Student: The target is a Mov34/MPN/PAD-1 family protein from Candidatus Methanomassiliicoccus intestinalis: MSRKAIWAIDVGLITAFNESAKASTPNEFAAAMREEDGVLTELVFLPGSVGSFTSATVPLHMLPIDFSIAGTVHSHPGYSNQPSNEDLHLFGSFGKVHIITCMPYNLSSWRAYNKDGKEIKLEIVDL

The starting binder is a nanobody: DVQLVESGGGLVQPGGSLRLSCAASESILSIRSRAWYRQGPGEQRELVAVITRFGSAYYADSVKGRFTISRDNAKNMVYLLMSNLRPEDTAVYYCNRLINGPWGQGTQVTVSS

Structure prediction before any mutation:
Amino acid sequence: MSRKAIWAIDVGLITAFNESAKASTPNEFAAAMREEDGVLTELVFLPGSVGSFTSATVPLHMLPIDFSIAGTVHSHPGYSNQPSNEDLHLFGSFGKVHIITCMPYNLSSWRAYNKDGKEIKLEIVDL
Amino acid sequence: DVQLVESGGGLVQPGGSLRLSCAASESILSIRSRAWYRQGPGEQRELVAVITRFGSAYYADSVKGRFTISRDNAKNMVYLLMSNLRPEDTAVYYCNRLINGPWGQGTQVTVSS
């Protein structure tokens, strides 16, 4: 079965996770993300994820059986979108792509990482 | 409602070239990223190429280096230039917005000797 690499992210998704992050501060926001055709498209909220999770506590056992789930996004309450050791553990445990957003929660303040914690570049598309 | 009309398909020999066109029937100013998809005999529809509103292009690995997507915003046209065609490129080609658009009739491309 062909597995498409994640190559792009919808600008609407970036806006959505940044608004969720702003609404969750000072708590971290976390969610899963769906993809279609290699494009990250929408948030999938996990039970208890909004306003209450750190990346170290994402309840992976609560993930739906949904093959379109491509990875996770979470927020940092400060100005760094660099992964912590806990983030790197999560990245290695689940998903193909992981996003960290940070203050000021805009189109420039997020980074994407692969399972190994290496930064990857995504094209921004308008859906 | 906006209808996207594909044209330019036909029968071509291996190694040949075709240019597909996609025209909007009415206002499409809300369509930002545009895409070509294809569906071969007995296959699922697959993404072939994307052009963003900023002019960046993305291609499926199977066509990279052989196909070129372009757009003419003044005419609301999107093109797919297909070069060095192979029998496995035989398919109905569809123009659409990237993800979640309505499907038109498509245009048949047949690559055969």

Where do they meet?

Tutor: The site includes target strand residues E36, V39, T41 and E123 to V125, and loop residues W7, D37, D126 and L127. Numbering is sequential along each chain. Every structure and binding effect we discuss is computed, not measured.

On the binder, S33 in CDR1 hydrogen-bonds to the backbone of target D126, and framework Y37 to target D37. In CDR2, V50 and Y58 rest against target W7, while R53 forms a salt bridge with target D126. CDR3 adds hydrophobic packing through L98 and I99.

Student: Take the binder edits I to D at position 31, R to K at position 32 and Y to W at position 58. I31 has no steady partner, R32 grazes target D126, and Y58 meets target W7.

Tutor: This mutant outperforms the start in silico and becomes the best design so far, the base for further edits. K32 lies against target L127 and hydrogen-bonds to its backbone, D31 brushes target D126, and W58 stays on target W7. The new bond or the broader ring may help, but their effects are not separated.

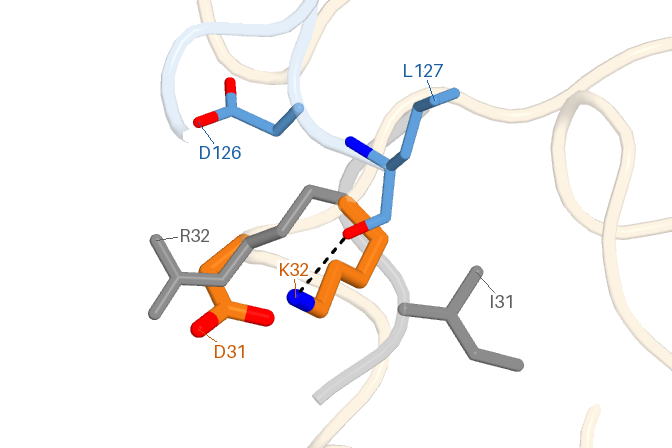
R to K at position 32 and I to D at position 31, old side chains gray and new orange, with target D126 and L127 in blue. The close-ups each come from a single predicted structure, whose polar contacts are dashed; the description keeps to bonds found in a majority of the models.

Student: What about S to F at position 33, S to V at position 56 and L to I at position 98? S33 bonds to target D126, S56 skims target E123, and L98 presses on target V125 and L127.

Tutor: It underperforms the best design so far by a wide margin in silico, with no reliable pose. Phenylalanine may crowd the backbone pairing with target D126.

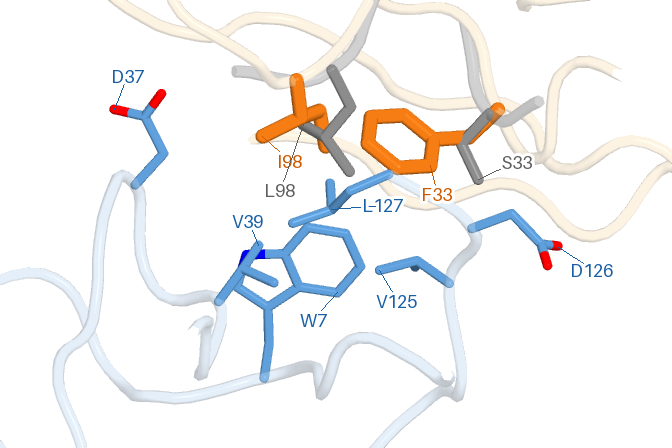
L to I at position 98 and S to F at position 33, overlaid on the earlier pose near target V125, D126 and L127.

Student: And S to K at position 56, I to Y at position 99 and N to L at position 100? S56 grazes target E123, I99 nestles against target E36, V39 and L127, and N100 brushes that leucine.

Tutor: These are predicted to be severely damaging, and the binder cannot be placed confidently. Tyrosine might be too bulky for isoleucine's niche.

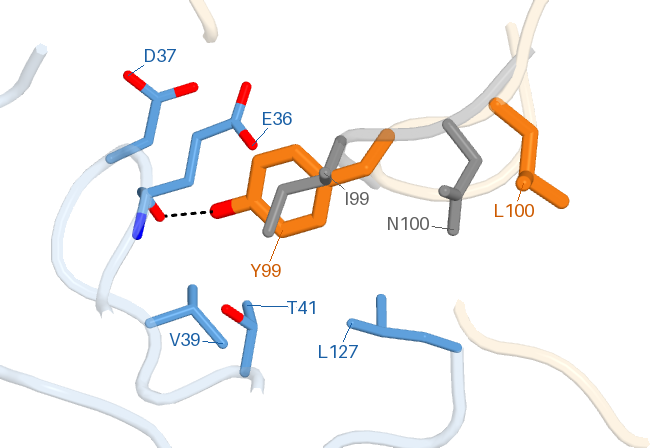
I to Y at position 99 and N to L at position 100, near target E36, V39 and L127.

Student: Consider S to H at position 33, T to N at position 52 and L to F at position 98. S33 bonds to target D126, T52 skims target I124 and V125, and L98 contacts target V125 and L127.

Tutor: The mutant greatly underperforms in silico, and its pose is uncertain. The new rings could crowd the target's chain end.

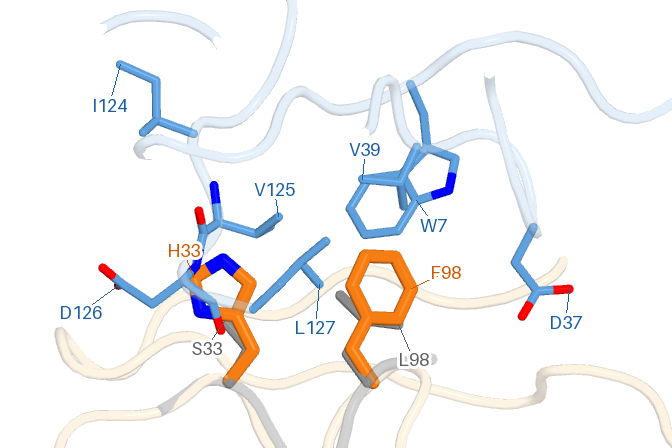
L to F at position 98 and S to H at position 33, overlaid on the earlier pose near target I124 to L127.

Student: How about S to Y at position 33, S to K at position 56 and L to W at position 98? The serines meet target D126 and, faintly, E123; the leucine meets target V125 and L127.

Tutor: Heavy damage is predicted, without a trustworthy pose. Bulk is again a plausible cause, though no single edit can be blamed.

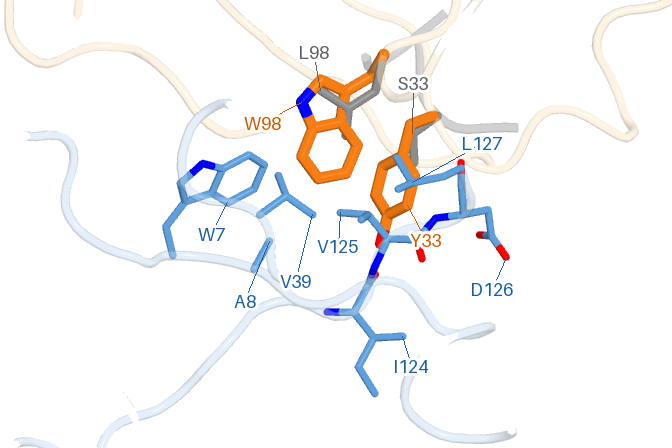
L to W at position 98 and S to Y at position 33, overlaid on the earlier pose near target W7, V125 and D126.

Student: What does S to R at position 56 do? The serine only just reaches target E123.

Tutor: It is predicted to be advantageous and joins the best design so far. R56 lies against target E123 and forms a salt bridge, probably because its long, positive side chain spans a gap that serine cannot.

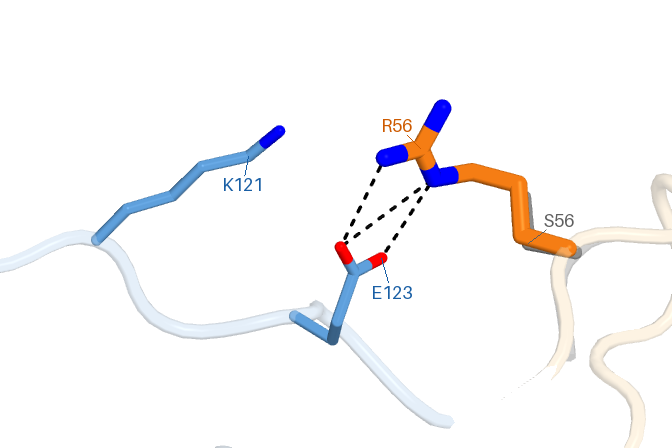
S to R at position 56, near target K121 and E123.

Student: Take S to N at position 33, R to M at position 97 and L to F at position 98. S33 bonds to target D126, R97 grazes target L127, and L98 contacts target V125 and L127.

Tutor: In silico, this underperforms badly. With no dependable pose, contacts cannot explain why.

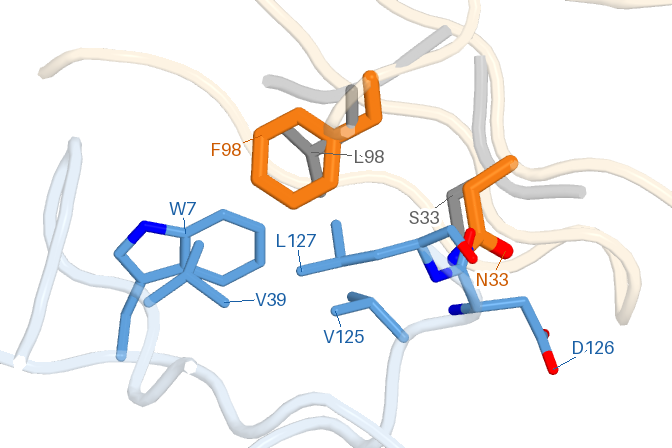
L to F at position 98 and S to N at position 33, overlaid on the earlier pose near target V125, D126 and L127.

Student: And S to A at position 33, V to K at position 50 and L to V at position 98? S33 meets target D126, V50 target W7, and L98 target V125 and L127.

Tutor: The combination is predicted to be very damaging, leaving the pose unresolved. Alanine lacks serine's hydroxyl, lysine puts charge at a hydrophobic contact, and valine has less reach than leucine. Any of these could matter.

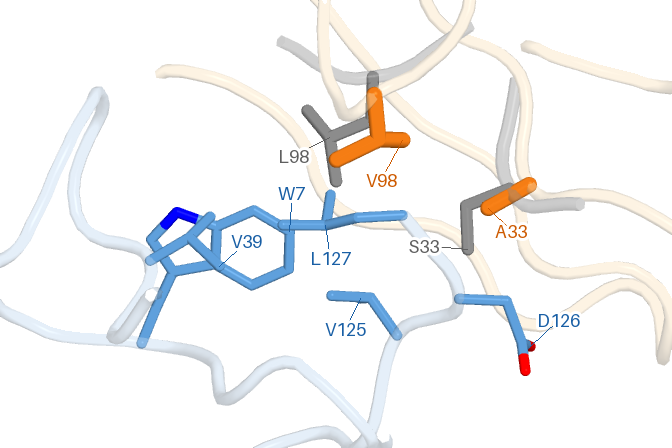
L to V at position 98 and S to A at position 33, overlaid on the earlier pose near target W7, V125 and D126.

Student: What of S to N at position 33, R to F at position 97 and I to P at position 99? S33 bonds to target D126, R97 brushes target L127, and I99 contacts target E36, V39 and L127.

Tutor: This mutant sharply underperforms in silico and has no convincing placement. Proline may distort CDR3, or asparagine may fit poorly.

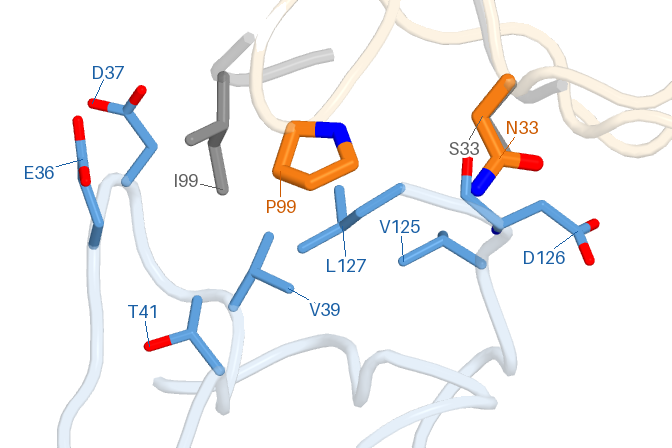
I to P at position 99 and S to N at position 33, overlaid on the earlier pose near target E36, V39 and D126.

Student: Consider L to Y at position 29, S to R at position 30 and N to R at position 100. L29 and S30 lack steady partners, and N100 skims target L127.

Tutor: Together they outperform the best design so far in silico, and all are carried forward. R100 settles against target L127, while Y29 and R30 make no lasting contact. That packing may help, as may extra positive charge near an acidic site.

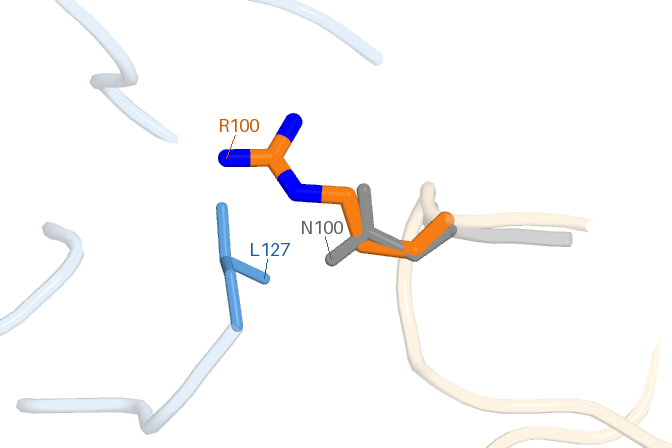
N to R at position 100, beside target L127.

Student: How about D to R at position 31, R to M at position 56 and I to P at position 99? D31 grazes target D126, R56 pairs with target E123, and I99 contacts target E36, V39 and L127.

Tutor: They are predicted to be highly damaging, and no reliable pose emerges. Methionine cannot keep the salt bridge, and proline is again a suspect.

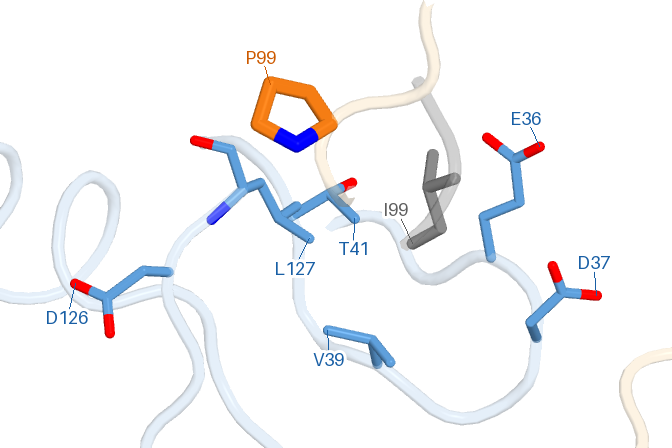
I to P at position 99, overlaid on the earlier pose near target E36, V39 and L127.

Student: And I to G at position 99, where isoleucine meets target E36, V39 and L127?

Tutor: It underperforms severely in silico. G99 holds no steady contact, and binder Y37 loses its hydrogen bond to target D37. Binder R100 gains a salt bridge with target E36, which apparently cannot replace the lost packing.

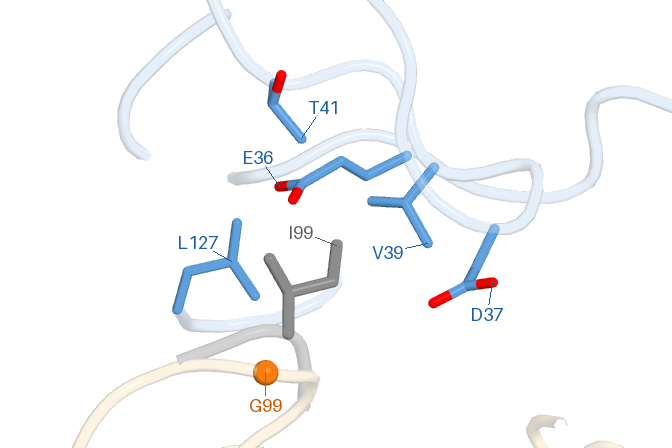
I to G at position 99, near target E36, D37, V39 and L127.

Student: Take S to D at position 33, I to Y at position 99 and R to M at position 100. S33 bonds to target D126, I99 meets target E36, V39 and L127, and R100 leans on that leucine.

Tutor: The predicted damage is large and the pose uncertain. Aspartate might be repelled by target D126, and tyrosine might not fit.

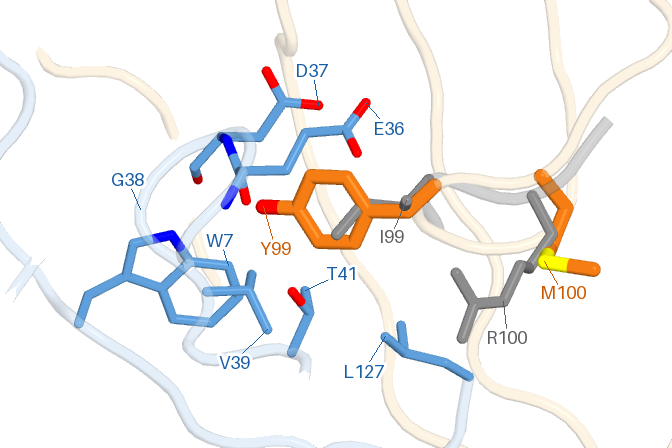
I to Y at position 99 and R to M at position 100, near target E36, V39 and L127.

Student: What about L to W at position 98? The leucine now touches target W7, V125 and L127.

Tutor: This edit alone is predicted to be strongly damaging, with no dependable placement. The space probably cannot hold an indole ring.

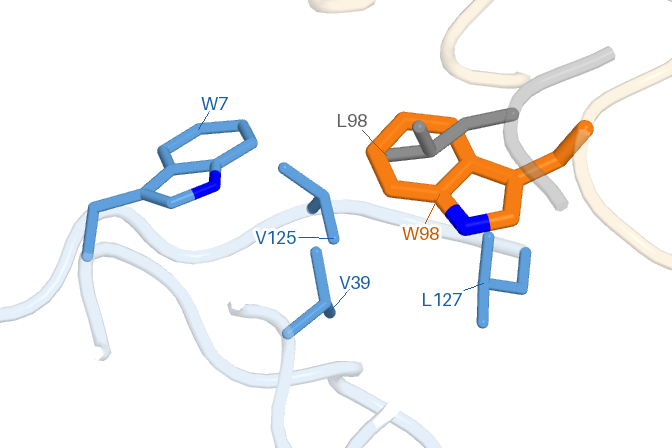
L to W at position 98, near target W7, V125 and L127.

Student: And I to S at position 99, replacing the side chain against target E36, V39 and L127?

Tutor: In silico, it greatly underperforms. S99 merely brushes target E36, D37 and L127, suggesting that a small polar residue cannot fill this niche.

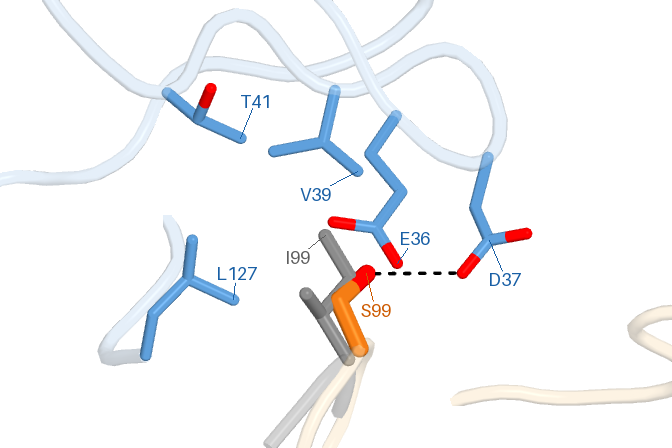
I to S at position 99, near target E36, D37 and L127.

Student: Consider T to Q at position 52, R to K at position 56 and I to T at position 99. T52 and R56 now both contact target E123, and I99 meets target E36, V39 and L127.

Tutor: The mutant is predicted to be very damaging. Q52 shifts to target V125, K56 keeps the salt bridge, and T99 retains only target E36. Binder L98 gains target V39, but binder L47 loses target D37, and binder R53 loses its packing and salt bridge with target D126. Weaker hydrophobic packing at position 99 plausibly contributes.

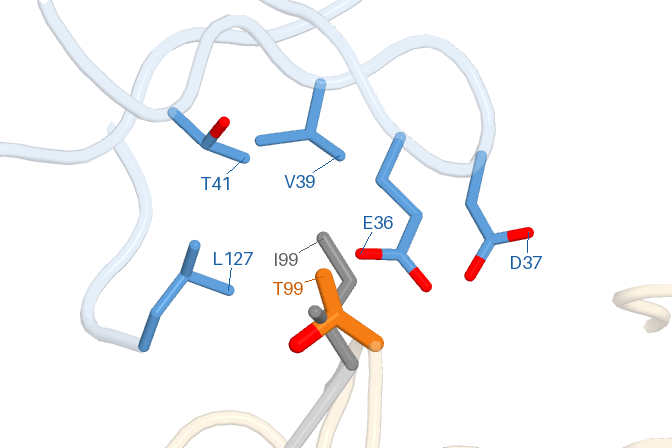
I to T at position 99, near target E36, V39 and L127.

Student: Which design is best overall?

Tutor: The one carrying Y29, R30, D31, K32, R56, W58 and R100, which far outperforms the start in silico and has a confidently modelled interface: DVQLVESGGGLVQPGGSLRLSCAASESIYRDKSRAWYRQGPGEQRELVAVITRFGRAWYADSVKGRFTISRDNAKNMVYLLMSNLRPEDTAVYYCNRLIRGPWGQGTQVTVSS

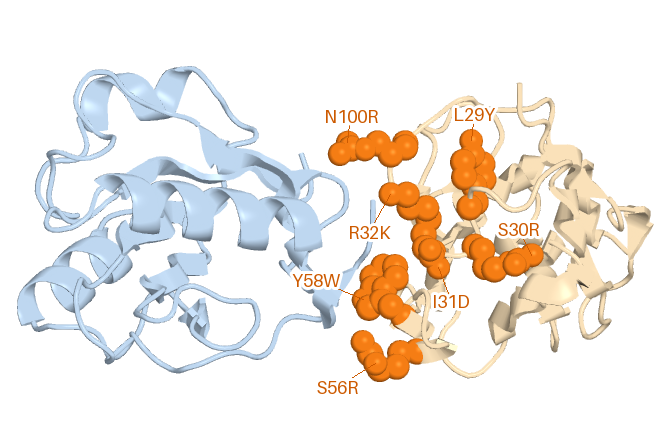
The final complex, with the target pale blue, the binder pale orange and side chains differing from the start as orange spheres.

Student: What does this target want from a binder?

Tutor: The predictions favor an aliphatic core, with binder L98 against target W7, V125 and L127, and binder I99 against target E36, V39 and L127. Around it, they favor long, positive side chains: R56 for target E123, R53 for target D126, and K32 and R100 for target L127. Binder V50 and W58 cover target W7, while binder Y37 and L47 hold target D37.

They also favor keeping the binder's small S33 bonded to the backbone of target D126, although it is only ever changed alongside position 98 or 99. They disfavor tryptophan at position 98 and glycine or serine at position 99, and every combination that alters either position also underperforms badly in silico.